Designing a minibinder for a Thiohalorhabdus nucleotidyltransferase domain protein

The target is a nucleotidyltransferase domain-containing protein from Thiohalorhabdus denitrificans, or possibly one domain of it. The site consists of two loops and parts of nearby helices.

Target sequence: MVRTIASSPGQPIPERVQEVALLAAAAVREELGPGARVVWFGSWPRGQARPRSDLDLGVERDPAISPGELAKARERLEDLPTLYSVDLVDLGEAGPTLREEVEREGMAL

Starting binder, 77 residues: MSGFEEELEELFDIAMDLLEELKKRGGSREFAKAFKRFYFEFYFDYKEVQNEEDAREVARLFRKSLKSMVMKALKSS

Co-folded model of the target and the binder:
Amino acid sequence: MVRTIASSPGQPIPERVQEVALLAAAAVREELGPGARVVWFGSWPRGQARPRSDLDLGVERDPAISPGELAKARERLEDLPTLYSVDLVDLGEAGPTLREEVEREGMAL
Amino acid sequence: MSGFEEELEELFDIAMDLLEELKKRGGSREFAKAFKRFYFEFYFDYKEVQNEEDAREVARLFRKSLKSMVMKALKSS
């Protein structure tokens, strides 16, 4: 079950990092369309992030994301005016371990 | 290396303040891209620093590089 960031405003994640995650999700949807499902996972939602930790985003969409589309979404993320690095993983290509992590600890954006 | 790591976190905070200023003046995208590339390479190249004197020198170079990145961003904007 995946939490949403909007439903948990009092989480220990710093507001500035939450803003980056939302900006990044919007950038992904700008490239891939509003139907793209974006999930924040990894150290920040797990509560184990350091102040300068990267953000890990997963994305999935029907129809499947092409390699070219994924590359453009990653390029758009690199152009964001933030000092945090944002990694993007295609969840449609993810193995079972990653999918389980996202279901357990992910936060819908 | 705890002192070095703390220094890097302080410099990251300073860089974030500079980014906010550059959003007002232009050049924030160029600065952010340069900073992310520099920070990644810098961290890997210097993570094995073994003593406090070397850590202080690395921090000094980082501050100098940060200033240079800001100046370049302002000239390009």

One target loop carries P51 and R52, and the other runs from L80 to Y84, just after the acidic E78 and D79. The starting binder surrounds target L83 with F12, M16 and L19 from helix 1 and F31, F35 and K36 from helix 2. All structures and shifts in binding here are computed, and none has been checked by experiment. Each variant is made from the best design so far and compared with it, and residues are the binder's unless marked as the target's.

1. Is the F12A, F31I variant predicted to raise affinity, lower it or leave it alone? To lower it sharply. F12 lies against target R52, L83 and Y84, and F31 against target L83, but the variant cannot be placed reliably. Removing two aromatic rings probably strips cover from that leucine, though the blame cannot be divided.

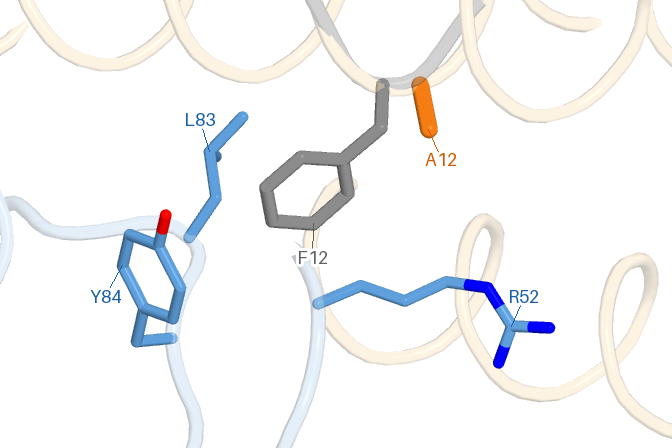
F12A overlaid on the earlier pose near target R52, L83 and Y84, with the old side chain gray, the new one orange and target residues blue. Here and below, any dashes link polar atoms that lie close in one sampled model; only those that persist from model to model count as bonds in the text.

2. Compared with the best design so far, does the E9I, Y39S variant bind better? No, predicted binding declines. E9 on helix 1 only grazes target P51 and R52, while Y39 on helix 2 rests against that arginine. No convincing complex emerges, perhaps because serine lacks tyrosine's reach or isoleucine suits this polar spot poorly.

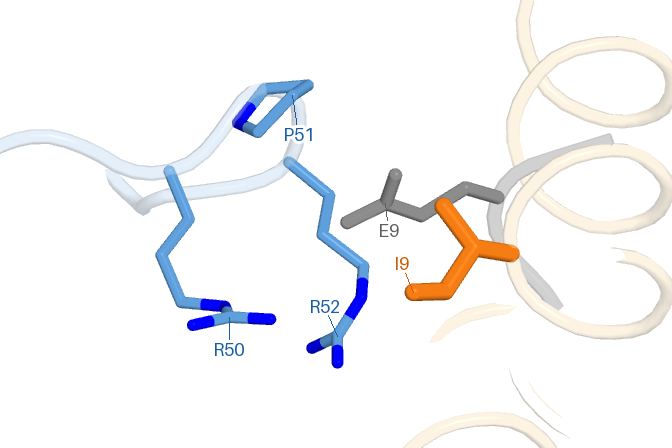
E9I overlaid on the earlier pose near target R50, P51 and R52.

3. Does the D13E, K36T variant weaken or strengthen the association? It is predicted to weaken it greatly. D13 on helix 1 hardly meets target R16, whereas K36 hydrogen-bonds to the backbone of target E78 and T82 and leans on target L83. The variant's placement is uncertain, and threonine is probably too short to do the lysine's job.

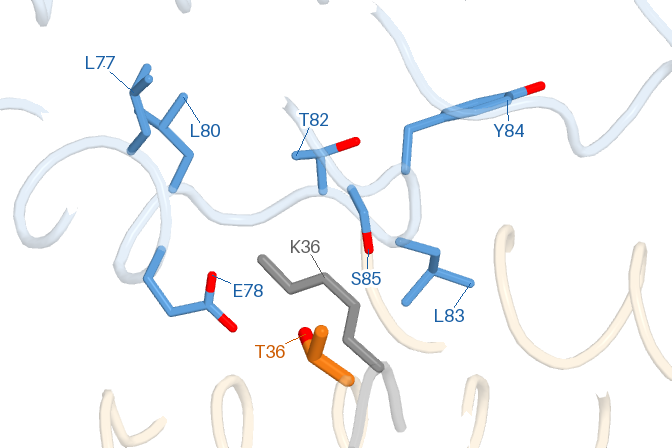
K36T overlaid on the earlier pose near target E78, L80, T82 and L83.

4. Is binding preserved in the E9N variant? Preserved and improved, the prediction says. Where glutamate made only glancing contact, asparagine settles against target P51 and hydrogen-bonds to target R52, which L8 now contacts too. The shorter, neutral amide seems to fit this loop better, even beside a positive charge. E9N is carried forward.

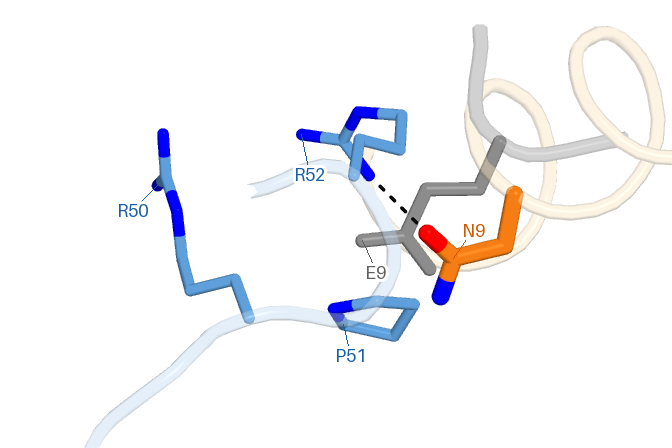
E9N with target R50, P51 and R52.

5. What is the net effect of R29E, K36Q and Y39L, all on helix 2? A large predicted loss, with no dependable binding position. Beforehand, R29 hydrogen-bonds to the backbone of target D79, K36 to that of target E78, L80 and T82, and Y39 to target R52. Removing two positive charges and adding a negative one probably suits the acidic stretch badly.

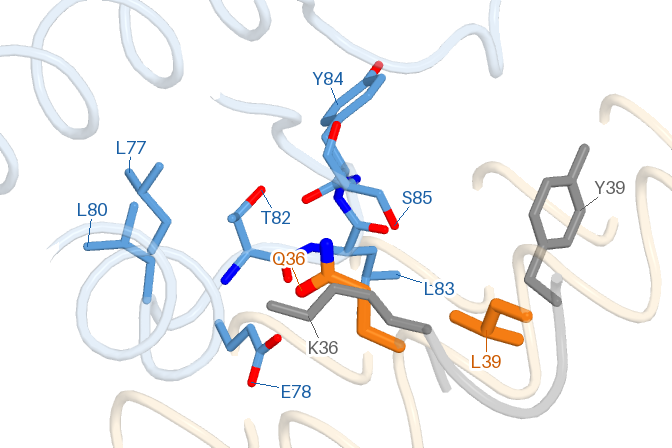
K36Q and Y39L overlaid on the earlier pose near target E78, L80, T82 and L83.

6. Does the M16E, E20A variant represent an improvement? Yes, a large predicted one. M16 rested on target L83 and Y84. E16 keeps the tyrosine contact and adds a salt bridge to target R16, plus hydrogen bonds to target T82 and the backbone of target L83. A20, a turn along helix 1, just brushes target R16, where E20 had no lasting contact. The new polar network likely outweighs the contacts lost at F31, K33 and Y39, although neither replacement is tested alone. Both are kept.

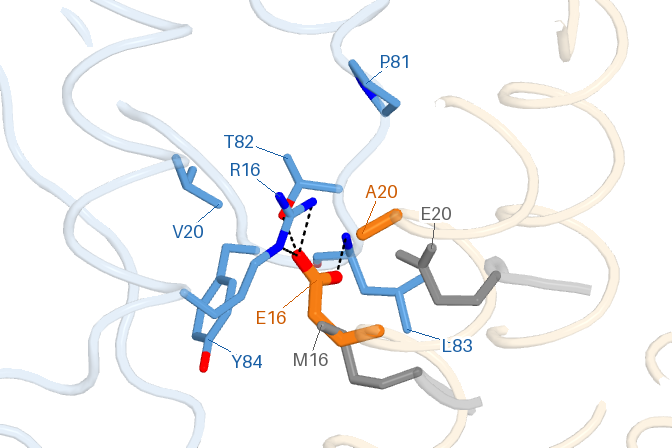
M16E and E20A with target R16, T82, L83 and Y84.

7. Should the L8G, K33R variant be classed as helpful, harmful or neutral? Very harmful to predicted affinity. Position 33 on helix 2 keeps its salt bridge to target D79. On helix 1, however, G8 nearly loses touch with target R52, and E5 loses its salt bridge to that arginine. Glycine, which removes the side chain and can loosen a helix, is the likelier cause.

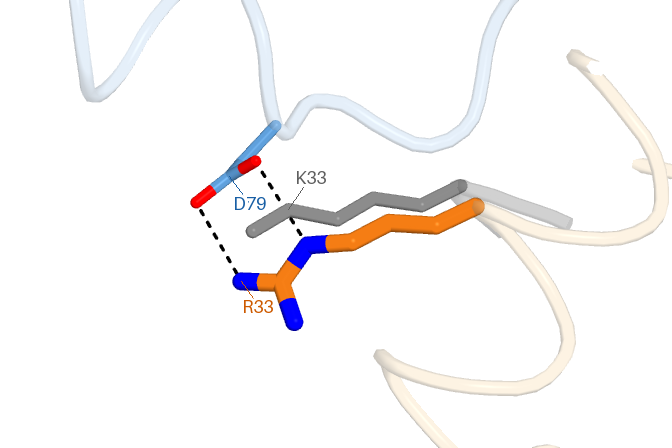
K33R with target D79.

8. Does the A32I variant bind better than the best design so far? No, predicted binding falls steeply. Both side chains sit on helix 2 against target P81, but in the variant target R16 trades its salt bridge with E16 for ones with D13 and D17. The extra bulk may shift how this particular design sits.

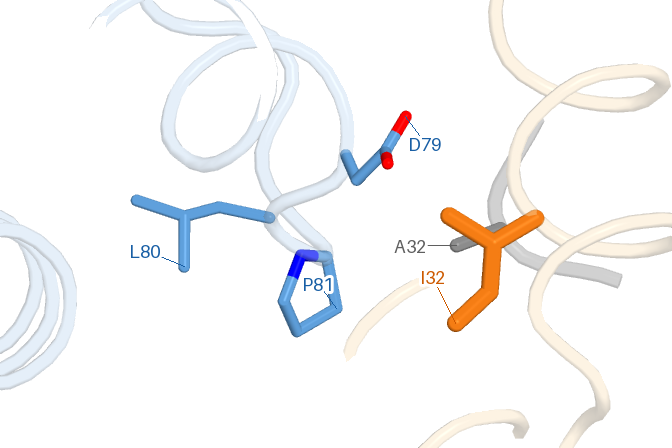
A32I with target D79, L80 and P81.

9. Does Y39L alone strengthen or weaken the association? It weakens the modelled association considerably. Leucine meets target L83 as tyrosine did, but K36 slips from that residue to target L80. New hydrogen bonds from E16 and Y43 do not compensate, suggesting that the broad ring supports the local fit better.

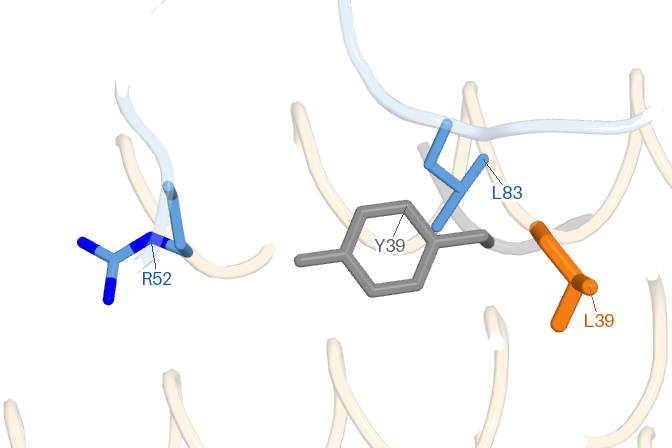
Y39L with target R52 and L83.

10. Does binding survive in the R29I, V49A variant? Yes, and it is predicted to improve. Position 29 gives up its salt bridge to target D79, loop position 49 has no lasting target contact either way, and A20 closes against target R16. These contacts do not readily explain the gain. Both replacements are carried forward.

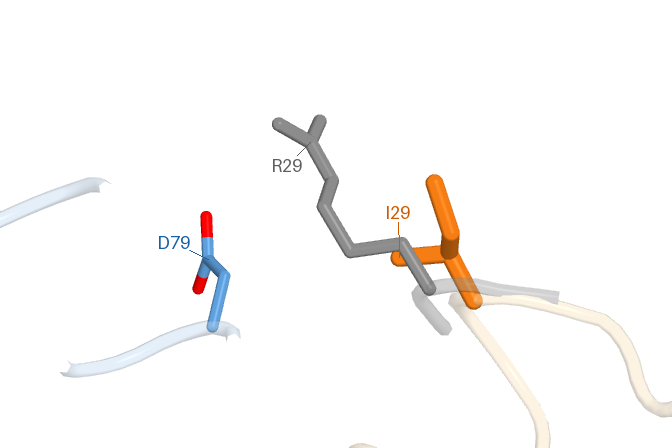
R29I with target D79.

11. What is the net result of combining A32I and Y39L? A large loss in computed binding. I32 presses on target P81, which A32 now only skims, and L39 stays against target L83. As with Y39L alone, K36 loses its contact with target L83, and new contacts elsewhere do not rescue the variant.

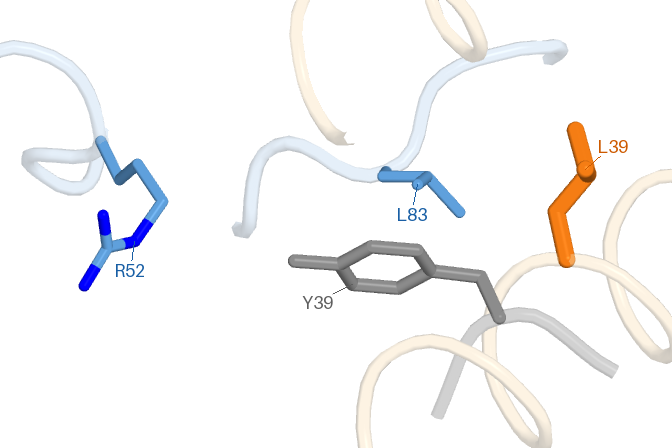
Y39L with target R52 and L83.

12. Is the F12G variant an improvement? No, it is a major predicted regression. Glycine retains only faint contact with target R52 and L83 and none with target Y84. E5 and N9 also lose their bonds to target R52, which pairs with D13 instead. The ring appears both to bridge the two loops and to hold the arginine in place.

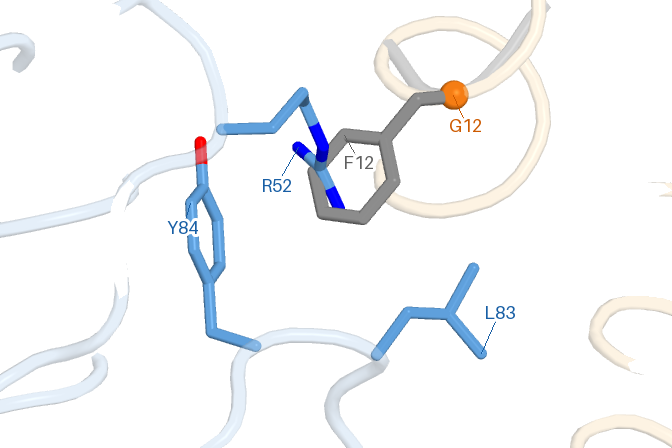
F12G with target R52, L83 and Y84.

13. Does the A32I, E52D variant count as affinity-enhancing, affinity-reducing or neutral? About neutral in the prediction, so it is not kept. Isoleucine firms up the light contact with target P81, while position 52 on helix 3 stays off the interface. The cost of A32I seems to depend on the surrounding sequence, though the contacts do not show why.

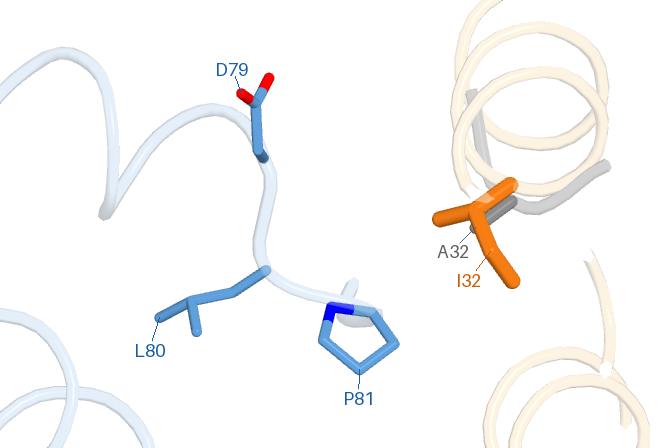
A32I with target D79, L80 and P81.

14. Set against the best design so far, has binding improved in the N9R, E16Q variant? No, it is predicted to drop markedly, and no trustworthy complex is found. Arginine puts a positive charge where N9 bonded to target R52, and glutamine cannot reproduce E16's salt bridge to target R16. Either could be responsible.

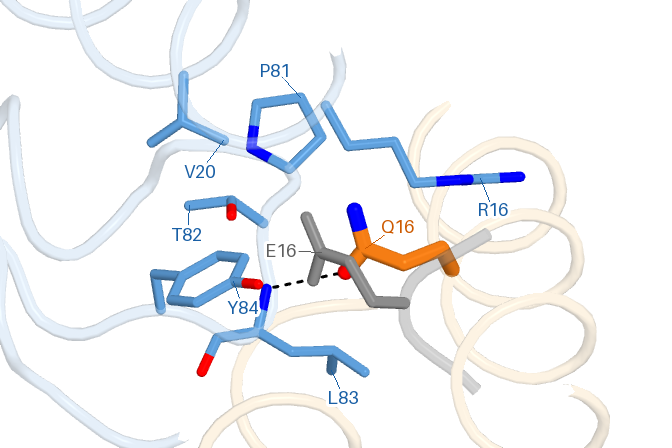
E16Q overlaid on the earlier pose near target R16, T82, L83 and Y84.

15. Do M1P, A15G and E57R together loosen or tighten the association? They are expected to loosen it. Position 1 at the chain's start and position 57 on helix 3 make no lasting target contact, and position 15 on helix 1 grazes target L83 either way. That leucine gains contact with E16 and loses it with K36, possibly because glycine makes helix 1 more flexible.

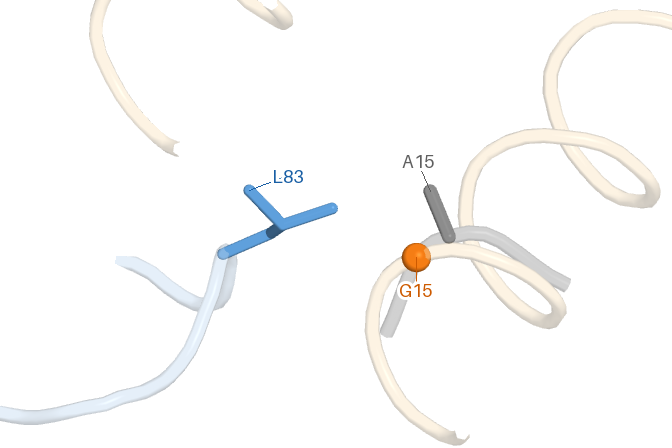
A15G with target L83.

16. Is binding maintained in the K33R, R37K, V70H variant? Maintained and improved, by prediction. K33 scarcely reaches target D79 at this stage, whereas R33 forms a salt bridge with it. Positions 37 on helix 2 and 70 on helix 3 remain off the interface. Arginine's broad charged tip may help in this design, but its share is not isolated. All three replacements are kept.

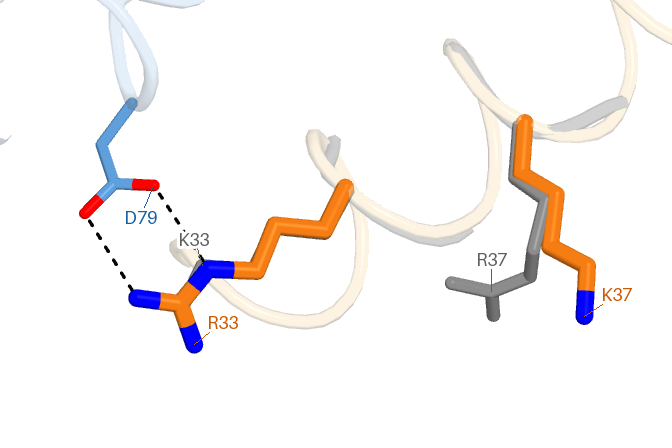
K33R and R37K with target D79.

17. What is the overall effect of L8F, A15V and K24E on helix 1? A large net loss in predicted binding. V15 meets target L83 more fully than alanine did, but F8 gives up most of leucine's contact with target R52, and E24 loses lysine's salt bridge to target E19. Poor fit and like-charge repulsion may both contribute.

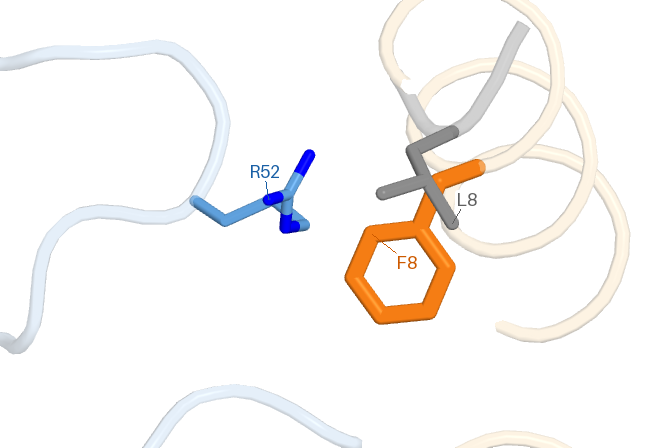
L8F with target R52.

18. Does the L8G, D17G, A32I variant improve binding? No, predicted binding is far worse. G8 largely lets go of target R52, G17 loses aspartate's faint contact with target R16, and position 32 stays against target P81. Y43 gains contact with target R52, but two glycines may destabilize helix 1.

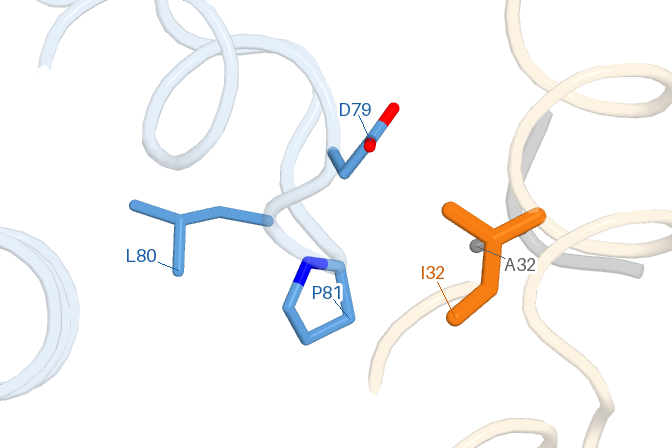
A32I with target D79, L80 and P81.

19. Is the A15G, F40N variant favorable, unfavorable or neutral? Unfavorable for predicted affinity. Position 15 still brushes target L83, while position 40 on helix 2 no longer does. As in the other A15G variant, that leucine gains E16 and loses K36 as a contact, which points tentatively to the glycine.

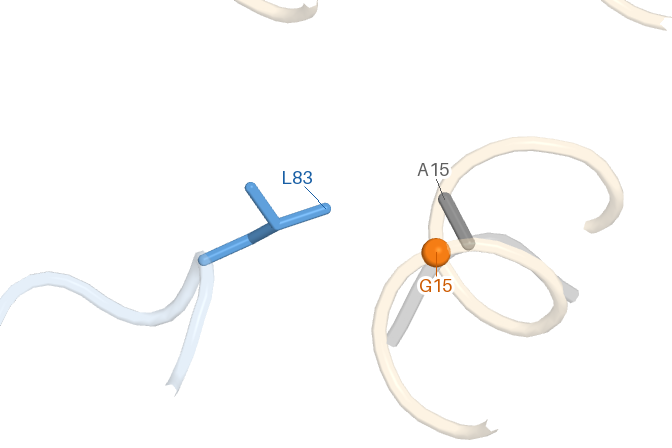
A15G with target L83.

The best design overall is variant 16, which carries E9N, M16E, E20A, R29I, K33R, R37K, V49A and V70H. It is predicted to bind far better than the start, and its interface is modelled with confidence.

Final sequence: MSGFEEELNELFDIAEDLLAELKKRGGSIEFARAFKKFYFEFYFDYKEAQNEEDAREVARLFRKSLKSMHMKALKSS

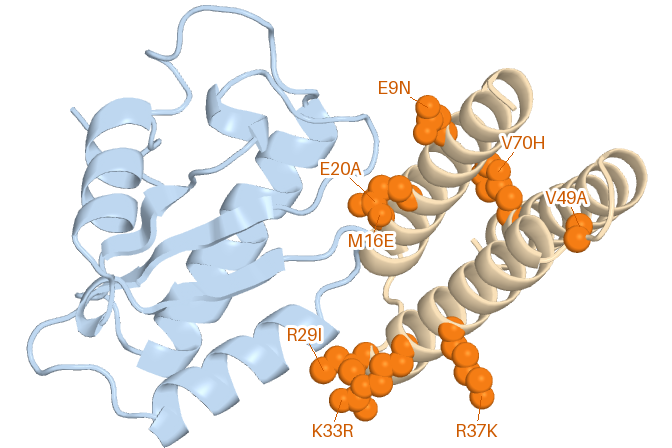
The whole final complex, with the target pale blue, the binder pale orange and side chains that differ from the start as orange spheres.

The predictions favor a binder that encloses target L83 in hydrophobic side chains: F12, L19, F35 and Y39, with the best evidence for aromatic rings at 12 and 39. Around this core, they favor glutamate at 16 for target R16 and T82, and a long lysine at 36 to reach the backbone of target E78 and L80. Target R52 is best served by E5, L8 and a small amide at 9, while positive charges at 24 and 33 complement target E19 and D79.

They argue against shrinking those rings, putting glycine in helix 1, or removing the matched charges, though some of that evidence comes from combined replacements. Position 32 is safest left as alanine, since no variant with isoleucine there improves predicted binding.